Point mutations in a nanobody against a putative phosphoesterase

The starting design was a 113-residue nanobody (VHH) set against a putative phosphoesterase from Alphaproteobacteria, lying across several strands and their neighbouring loops. All structures and outcomes here were computed, with no affinity measured.

Target: MSAAERDAAGPACRSARIRQYPGMRAAADSTPPPAIPLNGAEILLDPLGALVWPAEHLVAMSDLHLEKGSSFARRGQMLPPYDTEDTLARAEQVIARWRPRIVIALGDSLHDRTGAERLQPSAFARLRTIQASRTFIWIAGNHDPDPAPLLGGEWAREVTIGALTFRHEPSRTAQAGEVAGHLHPSARLVVRGRSIRRKCFATDERRMVLPALGAYAGGLNVRHPALSGLFAGAFQAHMLGAARTYRMEARACLSD

Starting design: EVQLVESGGGVVQPGGSLRLSCVASRIIVSKRTMAWYRQTPGNQRDWLATITTRGNTIYADSVKGRFTVSRDNAKNTVYLQMNSLRPEDTALYYCRDVDGDYWGQGTLVTVSS

Predicted starting complex, target first:
């Protein structure tokens, strides 16, 4: 980790031994990610695309797009039939790793209004299992503005917990503590002479936009004005890697 | 065995207020995620409010601004203060220990003139 990355992470990351978080820990064989500030909260970024808030025993994930394949097939498009299972596997891994008491799904959990009716019984069973013995809040999104009672869990348009407010669509005005999705941020950069693209978190440490968790989700480049315009000045992309995230200044990323 | 006992329900006129109590045994409420729900006949239980172990509160849209969840750790009790009550608030109200998935038996609130 470069000196600039240590300095950018702030005072909480200078405490090399992160305090134990009962019921909320990294997998036993991995190093916990360093904490970053978000409007005064101390959070972690899981490389599967989840925000982790250990003090509140909370995990947030966004844009699950359950049943995306069946929605496209209904409209005459063809997608692989396994996108629901991949997305559920990612959600299950995050929940197993951190064992949160509170899970927030930041909207677009179903691809369209009828998506819940098309879920296989095995998918329902898995969804019920990840919701068991915890508070699971579904935030209404563009594709599921009317909660689907078959999914279970708790439903809201937005929730505020301490310093953070969780909603689907980012506010057009600056809003400290906002955690949102919808835009599916991605970043492009050159590695060893090749252009690559990765899903990312986008943040200026006052507000954050989460990457989509769902398989086959499209993305918006962090340099695109609809995403960069959410931030008053400099902001960072935290790109998803296999075992960790990688921080970059957004202006150092390639535009499309 | 964990027991949650709700009380404070009753009949109230529209615009009125009630305070529900949930007294817990065999758990410490300050170490649990505690929540309030309600149920009308023929419907699933609706989530209303949650209080986290750190004391932060979360509310469903339908009650935000009218209901307040709180706790008294010395009495091992969780409260739901309900203000500006409306006829659609008529329901059986439940306290839940979310971590252990324990429920109380409920207390009935009726809002009618």
């Amino acid at each position: 980790m470069s000196a600039a990355e240590r300095d950018a992470a702030g005072p909480a990351c200078r405490s090399a031994r992160i305090r134990q978080y009962p019921g909320m820990r990294a997998a036993a064989d991995s190093t916990p990610p360093p904490a970053i500030p978000l409007n005064g909260a101390e959070i972690l970024l899981d490389p599967l695309g989840a925000l982790v808030w250990p003090a509140e025993h909370l995990v947030a994930m966004s844009d699950l797009h359950l049943e995306k394949g069946s929605s496209f097939a209904r409209r005459g498009q063809m997608l692989p039939p396994y996108d629901t299972e991949d997305t559920l596997a990612r959600a299950e891994q995050v929940i197993a790793r951190w064992r949160p008491r509170i899970v927030i799904a930041l909207g677009d959990s179903l691809h369209d209004r009828t998506g819940a009716e098309r879920l296989q019984p095995s998918a329902f069973a898995r969804l019920r299992t990840i919701q068991a013995s915890r508070t699971f809040i579904w935030i209404a999104g563009n594709h599921d503005p009317d909660p689907a009672p078959l999914l279970g869990g708790e439903w809201a348009r937005e929730v505020t917990i301490g310093a953070l407010t969780f909603r689907h669509e980012p506010s057009r005005t600056a809003q400290a503590g906002e955690v949102a999705g919808h835009l599916h941020p991605s970043a492009r950069l050159v590695v060893r002479g090749r252009s690559i693209r990765r899903k990312c978190f986008a943040t200026d440490e006052r507000r954050m936009v989460l990457p989509a968790l769902g398989a086959y989700a499209g993305g918006l480049n962090v340099r695109h004005p609809a995403l960069s315009g959410l931030f008053a000045g400099a902001f960072q992309a935290h790109m998803l890697g296999a075992a960790r995230t990688y921080r970059m200044e957004a202006r150092a990323c390639l535009s499309d | 065995e964990v027991q949650l006992v709700e009380s404070g329900g009753g009949v109230v006129q529209p615009g009125g207020s009630l305070r529900l109590s949930c007294v817990a045994s065999r758990i410490i409420v300050s170490k649990r995620t505690m929540a309030w729900y309600r149920q009308t006949p023929g419907n699933q239980r609706d989530w209303l409010a949650t209080i986290t172990t750190r004391g932060n509160t979360i509310y469903a849209d339908s009650v935000k601004g009218r209901f307040t969840v709180s706790r008294d750790n010395a009495k091992n009790t969780v409260y739901l203060q309900m203000n500006s009550l409306r006829p659609e608030d008529t329901a059986l109200y439940y306290c839940r220990d979310v971590d252990g998935d324990y429920w109380g038996q409920g207390t009935l609130v009726t809002v009618s003139s």

Numbering is sequential along each chain. In the binder's CDR2, Thr52 and Asn56 hydrogen-bonded to target Glu56, Arg54 lay against target Ala55 and Glu56, and Ile58 rested on target Ile137, Val159 and Ile161. From the framework, Tyr37 and Trp47 met target Glu154, and Asp61 hydrogen-bonded to the backbone of target Arg157. In CDR3, Val98 leaned on target Arg134 and Asp99 formed a salt bridge with target Arg101. Each trial made one mutation in the baseline, the best design up to that point.

Trial 1. p.Thr57Gln changed a CDR2 residue that only grazed target Thr160. Following the mutation, the modelled complex was more stable, and this became the baseline. Glutamine made the same marginal contact, so the contacts did not explain the gain.

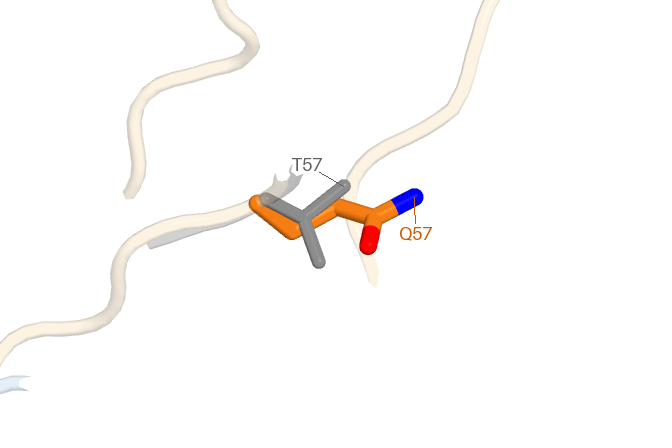
Close-up of p.Thr57Gln, with the old side chain gray and the new one orange; target residues are blue in these views, though none is near enough to appear here. Only one of the repeated predictions is pictured each time, with dashes for its possible hydrogen bonds; the text follows the consensus of the predictions, so the two can differ.

Trial 2. p.Thr53Arg replaced a CDR2 threonine that brushed target His57 and Arg101. Incorporating it was predicted to reduce affinity sharply, and the baseline stood. No reliable binding mode emerged. A long, positively charged side chain was probably unwelcome so near the target's own arginine.

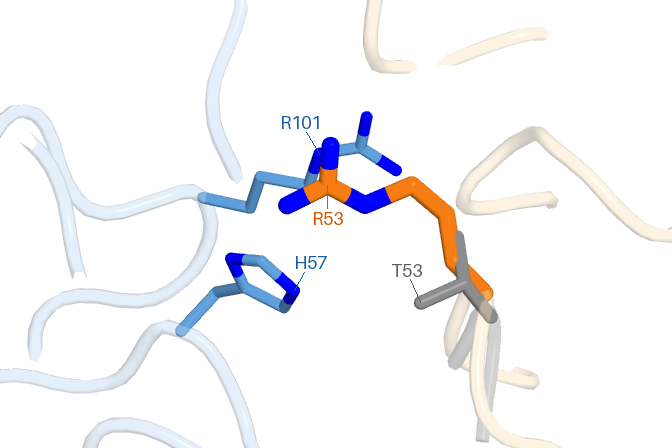
p.Thr53Arg laid onto the baseline pose, with target His57 and Arg101.

Trial 3. p.Lys31Arg altered a CDR1 residue whose backbone hydrogen-bonded to target Arg101. It yielded a binder expected to grip about as firmly as the baseline, and was not kept. The hydrogen bond survived, as one might expect of a main-chain contact. Binder Arg54 also gained a salt bridge with target Glu56, to no evident benefit.

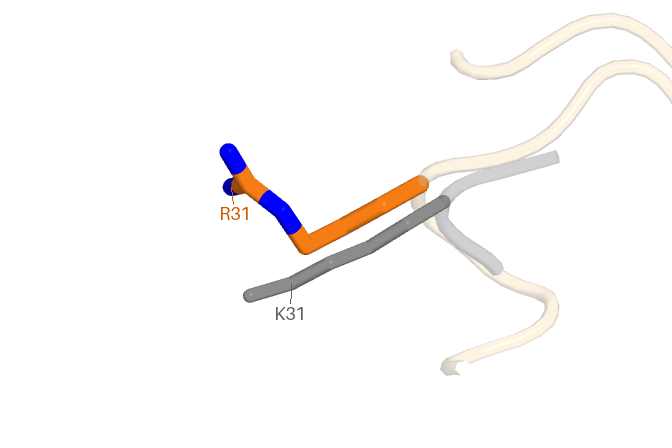
Close-up of p.Lys31Arg, with no target residue near enough to draw.

Trial 4. p.Gln57Tyr put an aromatic ring in place of the glutamine skimming target Thr160. With it, the binder appeared in the model to bind less tightly, so Gln57 stayed. Tyrosine hardly reached Thr160 either, and the contacts gave no reason why glutamine outdid both alternatives.

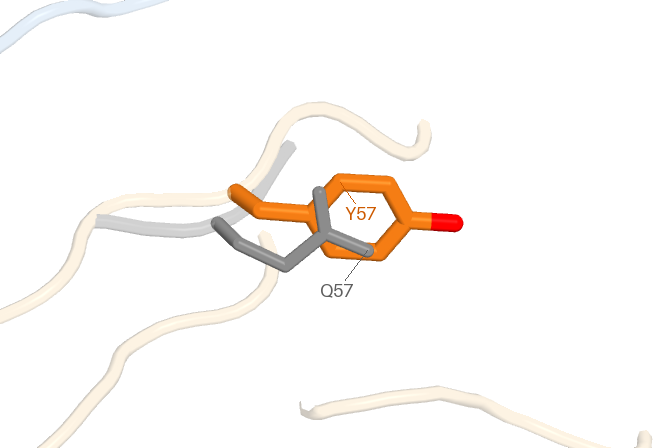
Close-up of p.Gln57Tyr, with no target residue within drawing range.

Trial 5. p.Tyr59Met exchanged a CDR2 tyrosine in faint contact with target Val159 for a flexible thioether side chain. Relative to the baseline, it was predicted to favor complex formation strongly, and it was carried forward alongside Gln57. Methionine remained peripheral, but binder Thr52 now packed against target Glu56, while binder Asn56 lost its packing with target Ile161. CDR2 may have settled differently, though such small shifts hardly accounted for so large a gain.

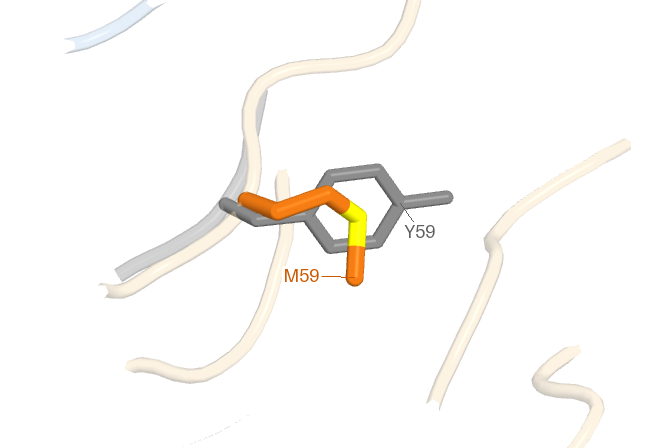
Close-up of p.Tyr59Met, with no target residue close enough to show.

Trial 6. p.Thr50Arg lengthened a CDR2 side chain that just reached target Thr135. Afterwards the computed complex was far less stable, and Thr50 was retained. The arginine packed against and hydrogen-bonded to Thr135 and formed a salt bridge with target Glu154, while binder Asn56 picked up target Gly162. However, binder Thr52 lost its packing with target Ile102, as did binder Thr53 with target Arg101. Making room for arginine likely displaced the loop, at a cost its new bonds could not repay.

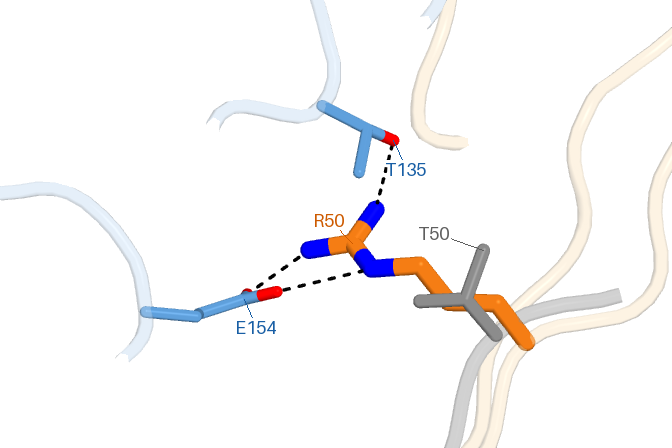
Close-up of p.Thr50Arg, with target Thr135 and Glu154.

Trial 7. p.Ile58Glu put a carboxylate where CDR2 rested on target Ile137, Val159 and Ile161. Incorporating it cut predicted affinity severely, and it was discarded. The binder adopted a different pose, with Glu58 lying against and hydrogen-bonding to target His224. Burying a charge on the original hydrophobic patch was presumably too costly.

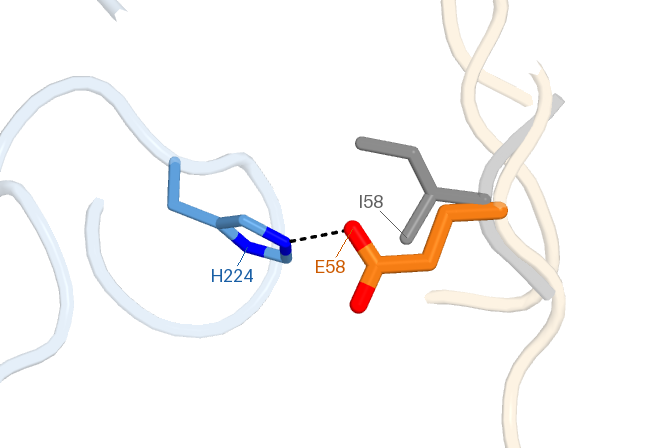
p.Ile58Glu and target His224, with the baseline binder laid onto the variant's pose.

Trial 8. p.Arg32Trp replaced a CDR1 arginine at the fringe of target Arg101. It gave a binder expected to grip much less firmly, leaving the baseline unchanged. The variant could not be placed with confidence. The rigid indole may have crowded this edge or reshaped CDR1, but so slight an original contact left the cause unclear.

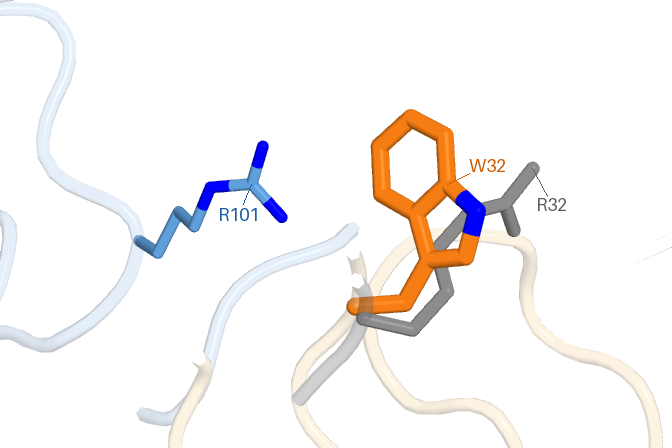
p.Arg32Trp laid onto the baseline pose, with target Arg101.

Trial 9. p.Asp99Ala trimmed away the CDR3 carboxylate that paired with target Arg101. With alanine, the binder was predicted to bind far less tightly, and Asp99 was kept. No dependable pose was found, suggesting that the salt bridge helped fix the binder in place.

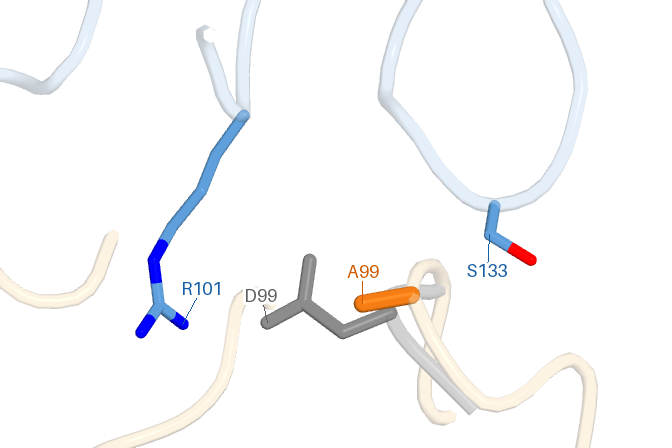
p.Asp99Ala laid onto the baseline pose, with target Arg101 and Ser133.

Trial 10. p.Arg96Asp reversed the charge of a CDR3 residue in light contact with target Glu154. Relative to the baseline, it seemed in the computation to disfavor complex formation heavily, and was dropped. Its placement on the target was uncertain. Charges act beyond touching distance, so attraction to Glu154 had plausibly become repulsion.

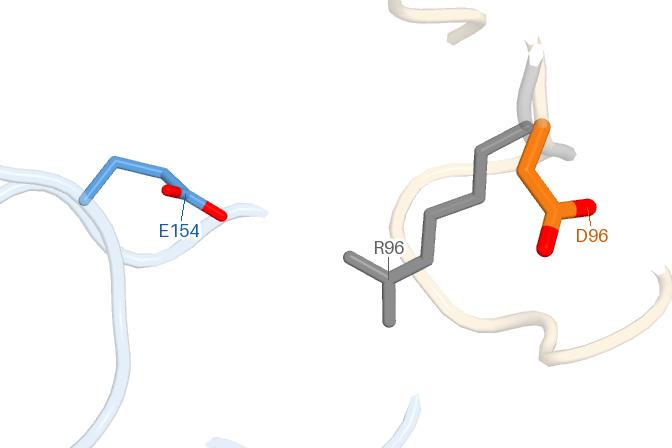
p.Arg96Asp laid onto the baseline pose, with target Glu154.

Trial 11. p.Asp99Leu swapped the binder's salt-bridge partner for target Arg101 for a hydrophobic residue of similar shape. Following this mutation, the predicted complex was much less stable, and the baseline held. Again there was no convincing pose. Filling the space apparently could not substitute for the charge.

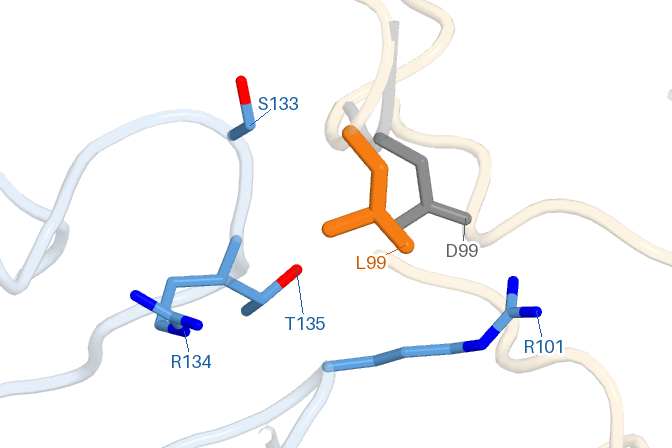
p.Asp99Leu laid onto the baseline pose, with target Arg101, Ser133, Arg134 and Thr135.

Trial 12. p.Asn56Gln added one methylene to the CDR2 amide that hydrogen-bonded to target Glu56. Incorporating it was expected to lower affinity greatly, so Asn56 remained. The model settled on no trustworthy arrangement. Since the amide was preserved, its reach may have been wrong for the site, or the turn may have needed a backbone conformation that asparagine adopts more readily.

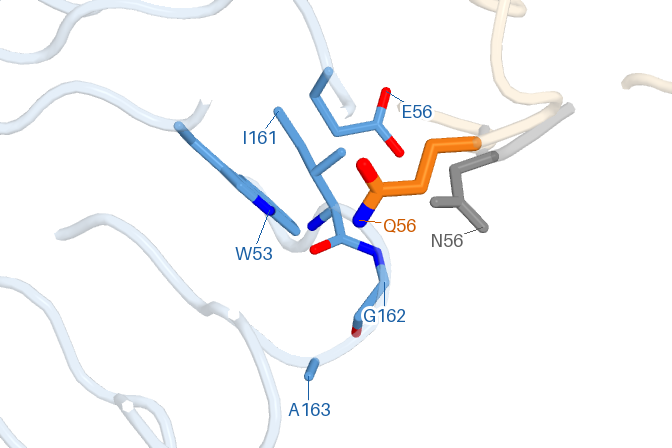
p.Asn56Gln laid onto the baseline pose, with target Trp53, Glu56, Ile161, Gly162 and Ala163.

Trial 13. p.Val98Ile enlarged the CDR3 residue lying against target Arg134 and Thr135. It yielded a binder with a far weaker predicted grip, and was set aside. Isoleucine kept its packing with Arg134 but not Thr135. Binder Thr50 gained a hydrogen bond to Thr135, binder Ile58 traded target Ile137 for Ile102, and binder Tyr37 and Thr53 lost their packing with target Glu154 and Arg101, respectively. Such scattered changes suggested that the extra bulk had nudged the whole binder.

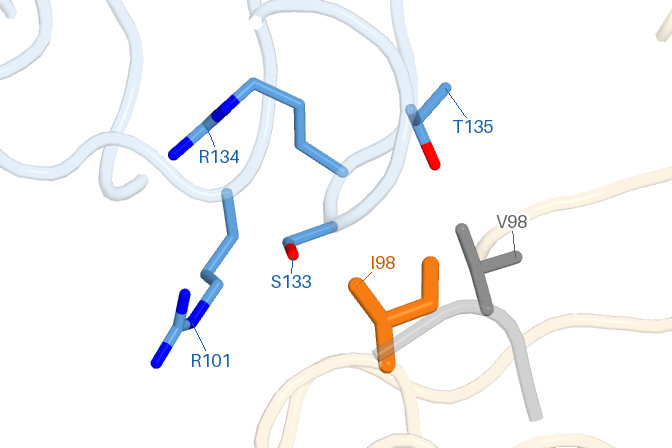
Close-up of p.Val98Ile, with target Arg101, Ser133, Arg134 and Thr135.

Trial 14. p.Asp99Asn turned the carboxylate facing target Arg101 into a neutral amide. With it, the modelled binder appeared to bind much less tightly, and the baseline stood. As with alanine and leucine, no credible pose resulted. Asparagine preserved size and polarity, which pointed to the negative charge as the feature that mattered.

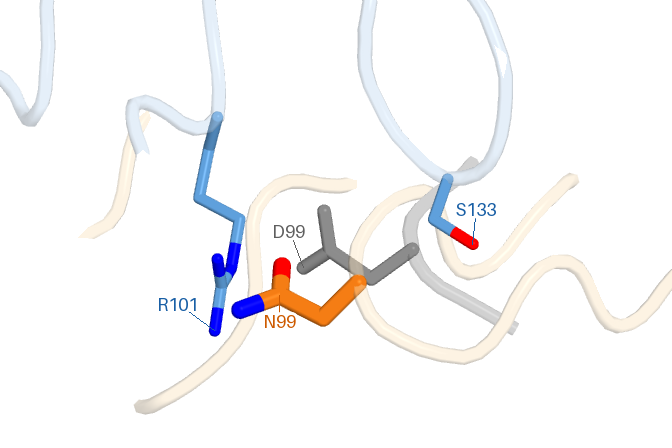
Close-up of p.Asp99Asn, with target Arg101 and Ser133.

Trial 15. p.Val98Ser put a small polar residue where valine met target Arg134 and Thr135. Relative to the baseline, it was computed to favor complex formation, and it joined Gln57 and Met59 in a new baseline. Serine only skirted target Ser133, Arg134 and Thr135, but binder Asp99 now packed against target Arg101 in addition to pairing with it. Taken with the isoleucine result, this suggested that less bulk here let CDR3 sit more comfortably.

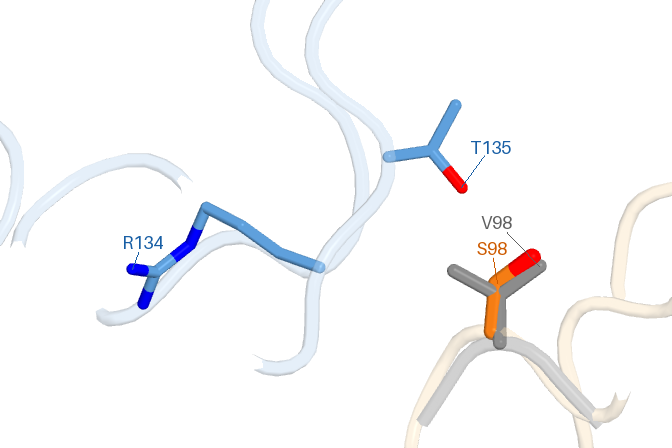
Close-up of p.Val98Ser, with target Arg134 and Thr135.

Trial 16. p.Thr53Ile made the CDR2 residue brushing target His57 and Arg101 hydrophobic. Following the mutation, the predicted complex was about equally stable, and Thr53 was kept. Isoleucine packed against both target residues without a net gain. Its tolerance implied that arginine's problem here had been charge or length, rather than loss of the hydroxyl.

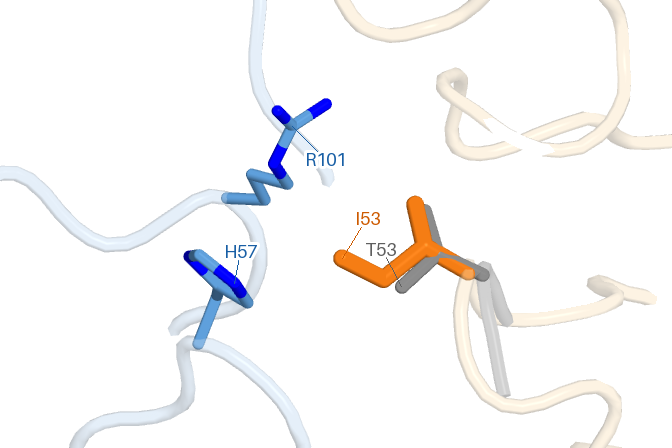
Close-up of p.Thr53Ile, with target His57 and Arg101.

The best design overall was p.Thr57Gln/p.Tyr59Met/p.Val98Ser, predicted to bind far better than the start, with a confidently modelled interface.

Final design: EVQLVESGGGVVQPGGSLRLSCVASRIIVSKRTMAWYRQTPGNQRDWLATITTRGNQIMADSVKGRFTVSRDNAKNTVYLQMNSLRPEDTALYYCRDSDGDYWGQGTLVTVSS

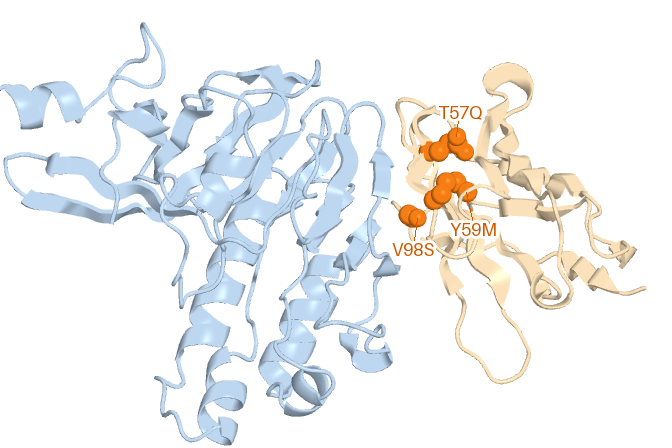
The whole final complex, with the target pale blue, the binder pale orange and the side chains that differ from the start as orange spheres.

For this target, the predictions favored a hydrophobic anchor flanked by matched charges and hydrogen bonds. The anchor was binder Ile58, on target Ile137, Val159 and Ile161. Binder position 99 needed a negative charge for target Arg101, and position 96 favored a positive one, with Arg96 forming a salt bridge to target Glu154 in the final model. Target Glu56 was served by the short polar side chains of binder Thr52 and Asn56. Framework Tyr37, Trp47, Asp61 and Lys64 completed the interface along target Glu154 and Ala156 to Glu158, though none was varied.

The gains came from binder residues that ended up scarcely touching the target: glutamine at 57, methionine at 59 and a small serine at 98. The predictions argued against arginine at 50 or 53, tryptophan at 32, tyrosine at 57, a longer amide at 56, an acid at 58 or 96, added bulk at 98 and a neutral residue at 99. Extra contacts were no guarantee of improvement, particularly when they came at the expense of existing ones.